# Varying a nanobody against pathogenesis-related protein 1

The target, pathogenesis-related protein 1 from rosids: MRWDNKVAAYAQNYANQRKGDCRLVHSGGPYSENLAWSNGDLTGMAAVKLWVDERPKYNYNSNTCVGGECRHYTQVVWRNSVRLGCTRVKCNNNRGTFVICNYDPPGNVAGQRPY

The starting nanobody, numbered sequentially: EVQLVESGGGLVQPGGSLRLSCAASGRISSDNPMAWYRQAPGKGRELVAGIIYGGRTNYADSVKGRFTISRDNAKNTLYLQMNSLRPEDTAVYYCVAGHIALLDSDGRLGLVDPYWGQGTLVTVSS

Structure prediction before any mutation:
């Protein structure tokens, strides 16, 4: 998976739309999407770590999440997603930090495994 | 520094109603996502309902149409109105407040290392 400027521009444009309220709402665009928010400072690396930390909840044999959500992790490692773009914005009025990553082609396809 | 105090639990008959309250103090404000989790005997904790900035709510499928989460920002208090209670709703209910949140592909709110209340017991039994 490699950085793609077109996917990153999409992520940046959406994050800019959200910085006024930093509501966690998916953009509804053509890419798969991971979102994170903190009421404080959240780096892009910290957000990715939070997504990847779901790994212990993923059961490969059953292709299910056990003990909580794991679909941020499965998207991060999705083999067929080859383009990545991310951005981080500070929310207006000190409401925190919003992080978005978009993935192309979209991952987390129903009935498919991430690897 | 953060305090979450639940109240309103008790014994109720099937089909009955209860209203849970959670008074939040410290560094918790209307900007923080909040949720109710529950833990039934012998089971893990599960999300019941969540509410985020701007009032957007989400519910576990098992409680949709029966439970309503709400928030009084002036009192810094979270509520769970539980109607049409069933024996399987028997659990310790926890008030939860987040300072880090994720959004999954189904639009459900996930809280990371949230603050937890001590819990209030709800028993639904005839």
């Amino acid at each position: 998976m490699r950085w793609d400027n077109k996917v990153a521009a999409y992520a940046q444009n959406y994050a800019n739309q959200r910085k006024g309220d930093c509501r966690l709402v998916h953009s509804g665009g053509p890419y798969s999407e991971n979102l994170a928010w903190s009421n404080g400072d959240l780096t892009g690396m910290a957000a990715v770590k939070l997504w990847v930390d779901e790994r212990p909840k993923y059961n490969y044999n059953s292709n299910t999440c056990v003990g909580g959500e794991c679909r941020h992790y499965t998207q991060v490692v999705w083999r067929n997603s080859v383009r990545l773009g991310c951005t981080r914005v500070k929310c207006n009025n000190n409401r925190g930090t919003f992080v978005i990553c978009n993935y192309d082609p979209p991952g987390n396809v129903a009935g498919q495994r991430p690897y | 520094e953060v305090q979450l105090v639940e109240s309103g639990g008790g014994l109720v008959q099937p089909g009955g109603s209860l209203r849970l309250s959670c008074a939040a103090s410290g560094r918790i404000s209307s900007d923080n996502p909040m949720a109710w989790y529950r833990q039934a005997p012998g089971k893990g904790r599960e999300l019941v309902a969540g509410i985020i900035y701007g009032g957007r709510t989400n519910y576990a499928d098992s409680v949709k149409g029966r439970f309503t989460i709400s928030r009084d920002n002036a009192k810094n208090t979270l509520y769970l109105q539980m109607n049409s209670l069933r024996p399987e709703d028997t659990a310790v209910y926890y008030c939860v407040a987040g300072h880090i949140a994720l959004l999954d592909s189904d639009g459900r709110l996930g809280l990371v290392d949230p603050y937890w209340g001590q819990g209030t017991l709800v028993t639904v039994s005839s």

Every structure and binding change here is computed rather than measured.

## The CDR3 loop and neighbouring CDR2

Q: Does changing the binder's Leu103 to Ser enhance binding?

A: No, predicted binding is diminished. Leu103 nestles against the target's Leu24, Val25, His26 and Leu35. The serine variant cannot be placed reliably, probably because a small polar side chain leaves this largely greasy patch uncovered.

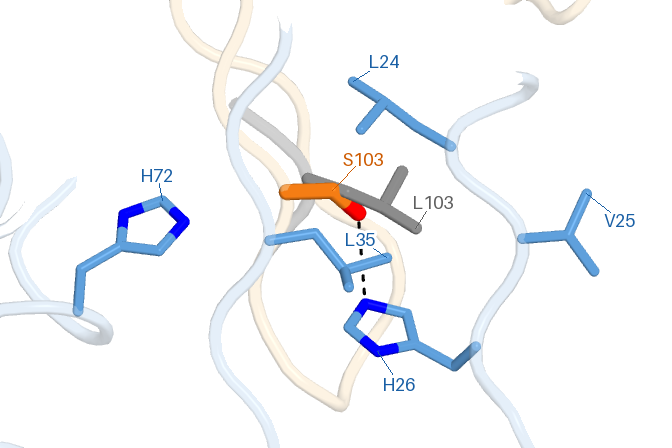
Leu103 to Ser, with the old side chain gray, the new one orange, and target Leu24, Val25, His26, Leu35 and His72 blue. Throughout, dashed lines are the polar contacts of just the one model drawn; the discussion ignores those that don't recur across predictions.

Q: Should Arg56 to Phe and Asp104 to Tyr be carried forward?

A: Yes; together they are predicted to boost binding and become the running best. Position 56 trades a hydrogen bond to the target's Leu24 backbone for packing against its Arg23 and Val25. Tyr104 removes a negative charge beside target Glu69 and adds contact with target His72. Either substitution could be responsible.

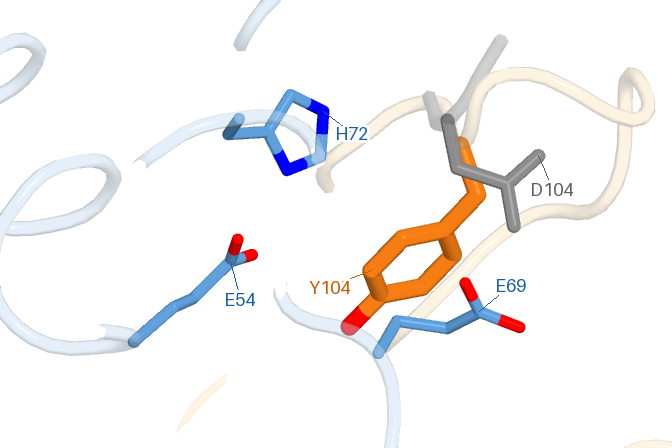
Asp104 to Tyr, beside target Glu54, Glu69 and His72.

Q: Good or bad for binding: Gly110 to Arg?

A: Good, the model predicts, and it joins the running best. Glycine has no lasting contact, whereas arginine forms a salt bridge with target Glu54. That attraction presumably outweighs repulsion from the target's nearby Lys57.

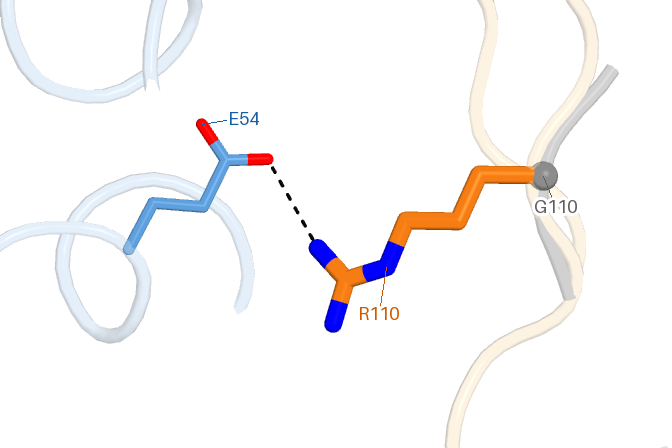
Gly110 to Arg, with target Glu54.

Q: Is binding enhanced by Tyr53 to Phe with Leu102 to Arg?

A: No, predicted binding is greatly diminished. Tyr53 hydrogen-bonds to target Arg95, and Leu102 rests against target Ala36, Trp51 and His72. The variant has no dependable structure, but losing a hydroxyl and pushing charge into a hydrophobic site could both hurt.

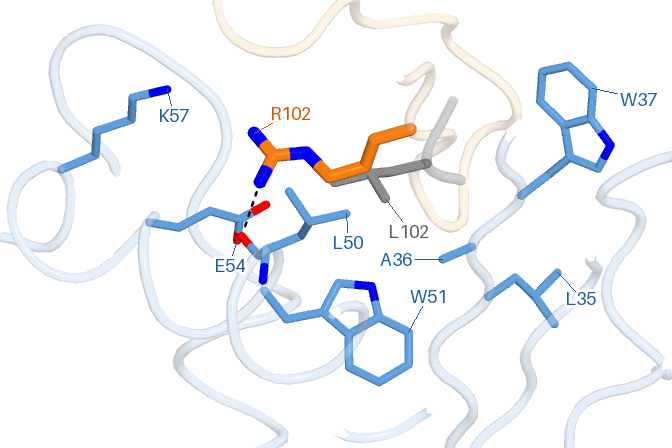
Leu102 to Arg, among target Ala36, Leu50 and Trp51.

Q: Should His99 to Asn and Tyr104 to Asp be adopted?

A: Optional; modelled binding is about the same, and the running best stands. Asn99 keeps the backbone bonds to target Ser38 and Asn39 and engages the latter further. Asp104 gives up tyrosine's hydrogen bond to target Glu54 and brings back a like charge. The effects may cancel, or both may be small.

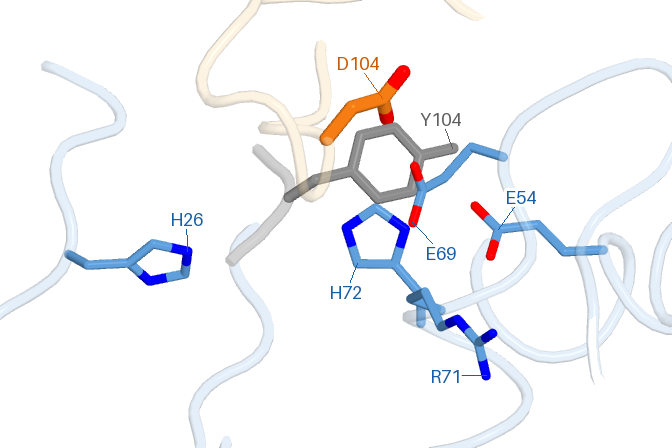
Tyr104 to Asp, near target Glu54, Glu69 and His72.

Q: Good or bad for binding: Tyr104 to Thr?

A: Good, by a large predicted margin, so Thr104 enters the running best. It lets go of target Glu54 but gains packing against the target's Arg71 and a backbone hydrogen bond to its His72. A compact, neutral residue may seat the loop better than bulky tyrosine or charged aspartate.

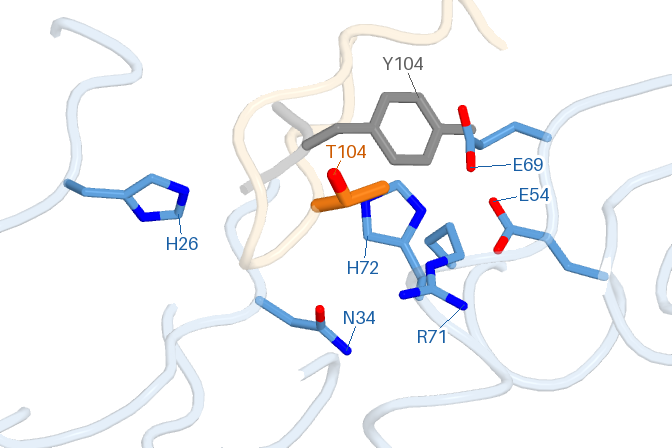
Tyr104 to Thr, near target His26, Glu69, Arg71 and His72.

## The hydrophobic contacts and their borders

Q: Do Asn32 to Tyr and Ile100 to Asp enhance binding?

A: No, computed binding falls sharply. Tyr32 makes fuller contact with target Asn39, while Asp100 hydrogen-bonds to target Ser38 but abandons isoleucine's contacts with target Leu42 and Leu50. That lost hydrophobic packing is a plausible cause, though this round cannot separate the substitutions.

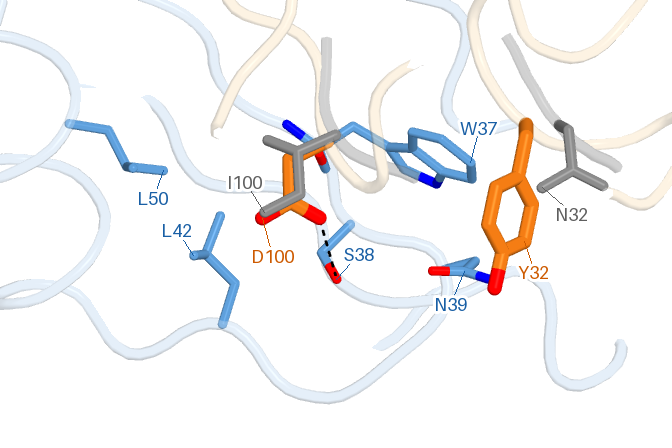
Ile100 to Asp and Asn32 to Tyr, with target Ser38, Asn39, Leu42 and Leu50.

Q: Should Phe56 to Val and Val112 to Ala go into the running best?

A: Yes; they are expected to boost binding, and both are kept. Val56 touches target Arg23 and Val25, where phenylalanine lies against target Leu24 and Val25. Ala112 still reaches target Leu50. These modest shifts do not explain the gain.

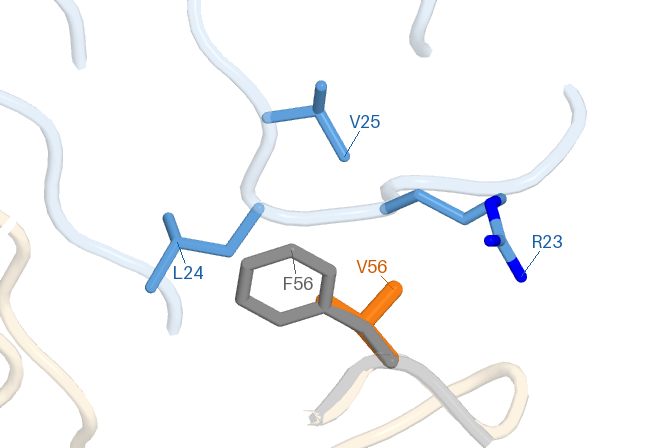
Phe56 to Val, beside target Arg23, Leu24 and Val25.

Q: Good or bad for binding: Ile52 to Trp?

A: Very bad, in the prediction. Isoleucine contacts target Leu24, and tryptophan extends to the target's Arg23 and Trp37 too. However, binder Gly54 loses its backbone bond to Arg23, and binder Val56 leaves target Val25, suggesting that the large ring displaces CDR2.

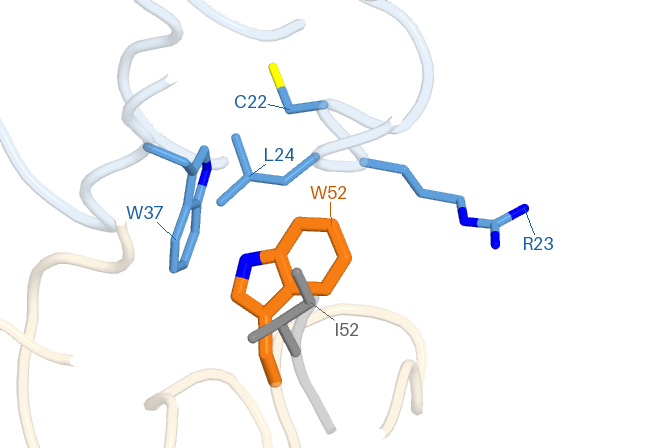
Ile52 to Trp, with target Arg23, Leu24 and Trp37.

Q: Is binding enhanced by Ser105 to Gln?

A: No, modelled binding is diminished. Glutamine exchanges serine's hydrogen bond to target Asn108 for one to the target's Glu33 backbone, and the salt bridge from binder Asp106 to target Arg71 disappears. The longer side chain may shift the loop.

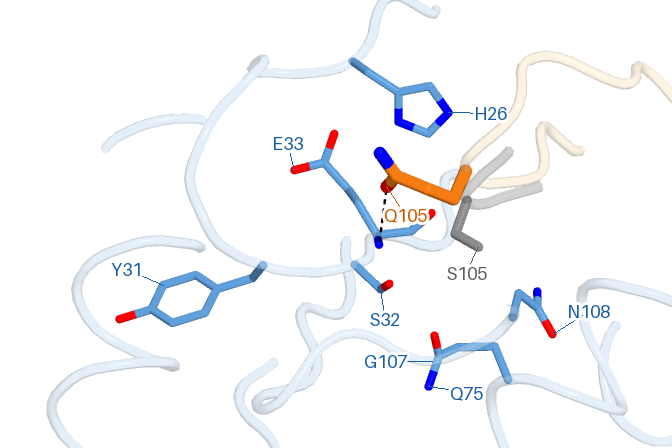
Ser105 to Gln, near target Ser32, Glu33 and Asn108.

Q: Should Leu102 to Ala be carried forward?

A: No; it is predicted to undermine binding severely. Leucine spans the target's Ala36, Leu50, Trp51 and His72, while alanine reaches only His72, probably leaving a hydrophobic hollow unfilled.

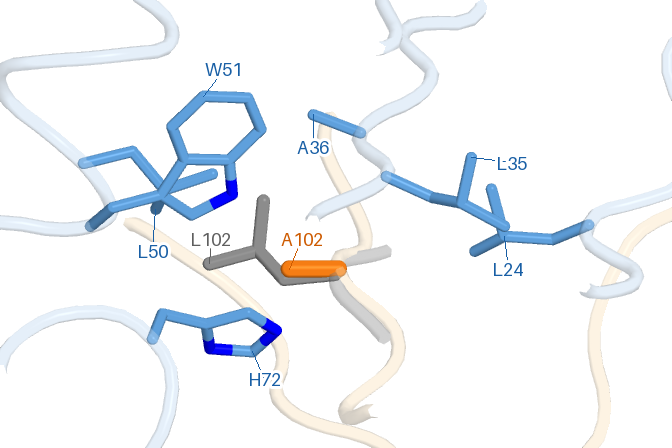
Leu102 to Ala, among target Ala36, Leu50, Trp51 and His72.

## CDR1 and the CDR2 turn

Q: Good or bad for binding: Asn32 to Tyr with Gly54 to Tyr?

A: Bad, with a large computed loss. Position 32 only grazes target Asn39, before and after. Tyr54 merely brushes target Arg23 and forfeits glycine's backbone bond to it. Both rings seem to add bulk without useful packing, and either could be at fault.

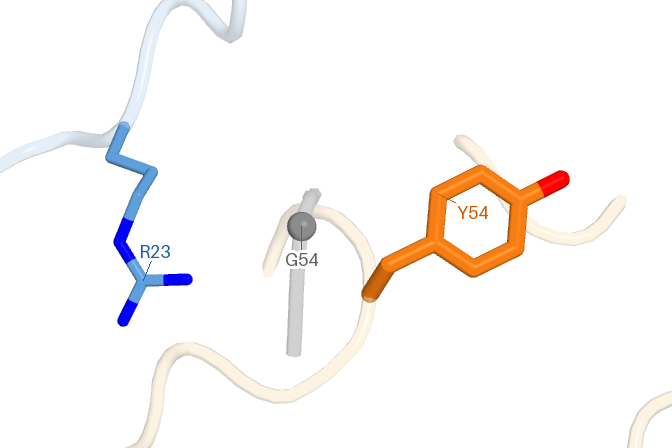
Gly54 to Tyr, beside target Arg23.

Q: Does Gly54 to Ala enhance binding?

A: No, predicted binding is essentially unaltered, so glycine stays. Alanine preserves the backbone bond to target Arg23 and leans against that residue, so there appears to be room for a methyl group.

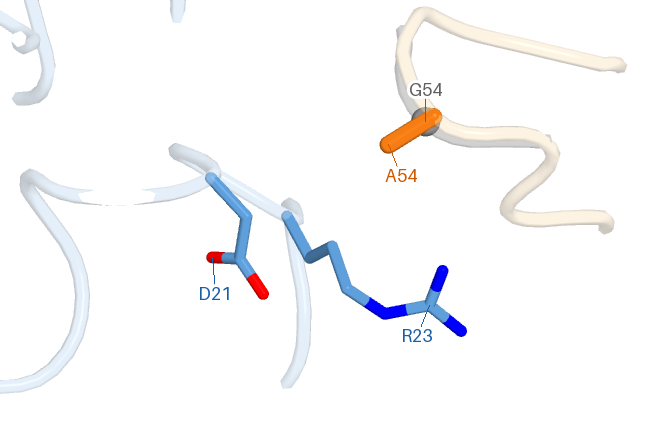
Gly54 to Ala, with target Asp21 and Arg23.

Q: Should Gly55 to Tyr be adopted?

A: No; it is expected to weaken binding. Glycine scarcely meets target Arg23, whereas tyrosine lies against it and hydrogen-bonds to the target's Leu24 backbone. Yet the binder's Ile52, Tyr53 and Gly54 all lose contacts, suggesting that the turn rearranges to fit the ring.

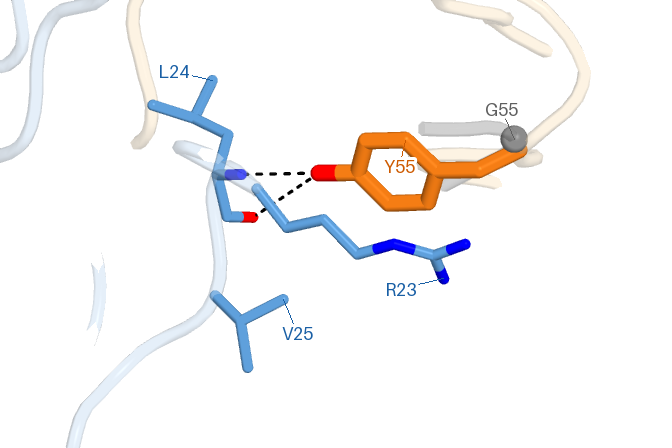
Gly55 to Tyr, near target Arg23, Leu24 and Val25.

## Around the target's His26 and His72

Q: Good or bad for binding: Thr104 to Lys with Ser105 to His?

A: Very bad, according to the model. Lys104 loses threonine's hold on target Arg71 and His72. His105 bonds to target Glu69 and touches Arg71, but drops serine's contacts with target Ser32, Glu33 and Asn108. This stretch may fit small residues best.

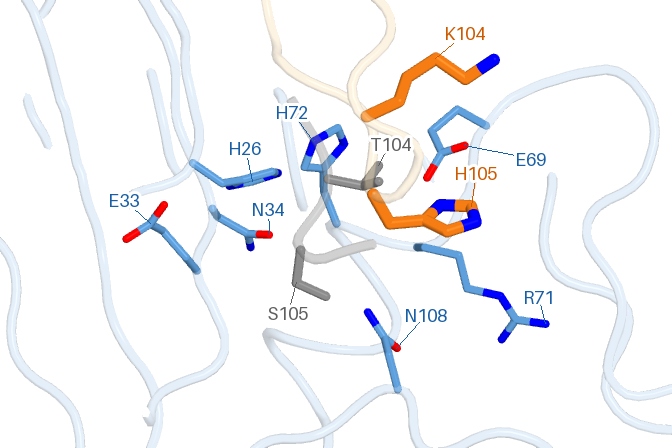
Thr104 to Lys and Ser105 to His, with target Glu33, Glu69, Arg71, His72 and Asn108.

Q: Is binding enhanced by Asp31 to Phe with Leu103 to Thr?

A: No, predicted binding drops steeply. Phe31 loses aspartate's backbone bond to target Asn39. Thr103 keeps its backbone bonds and adds a hydrogen bond to target His26, but no longer packs against target Leu35. Lost packing would echo the serine round, though Phe31 may contribute.

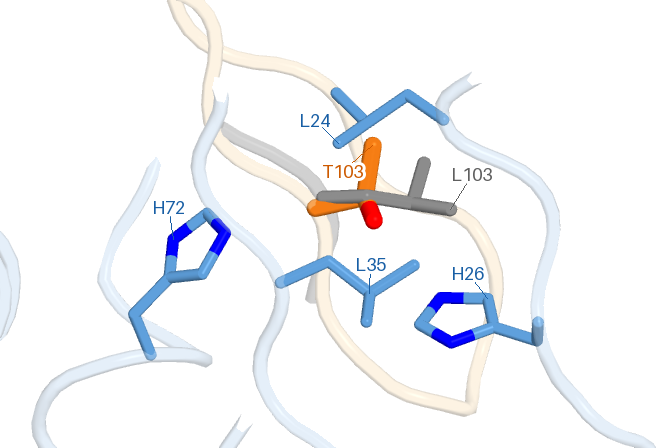
Leu103 to Thr, among target Leu24, His26, Leu35 and His72.

## The whole interface

The best design combines Arg56 to Val, Asp104 to Thr, Gly110 to Arg and Val112 to Ala. Its interface is confidently modelled, and its predicted binding is far better than the starting nanobody's.

Its sequence: EVQLVESGGGLVQPGGSLRLSCAASGRISSDNPMAWYRQAPGKGRELVAGIIYGGVTNYADSVKGRFTISRDNAKNTLYLQMNSLRPEDTAVYYCVAGHIALLTSDGRLRLADPYWGQGTLVTVSS

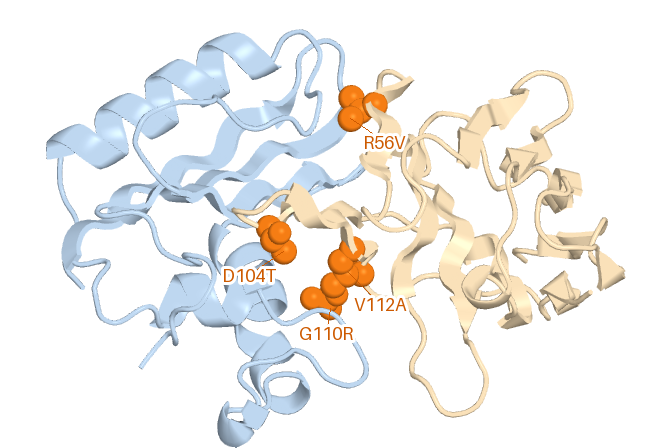
The final complex, with the target pale blue, the binder pale orange and side chains that differ from the start as orange spheres.

The predictions favor a binder whose CDR3 backbone pairs with the target's Glu33, Leu35, Trp37 and Asn39, anchored by leucines at binder positions 102 and 103 and probably a hydrophobic residue at 100. They prefer small polar side chains next, Thr104 and Ser105, and a positive charge at 110 facing target Glu54. In CDR2, they favor moderate size at 52, glycine or alanine at 54, glycine at 55 and possibly valine at 56.

They disfavor shrinking the anchoring leucines or making them polar, lengthening the side chains at binder positions 104 and 105, and adding large rings at 52, 55 and perhaps 54, where extra bulk comes with the loss of existing contacts.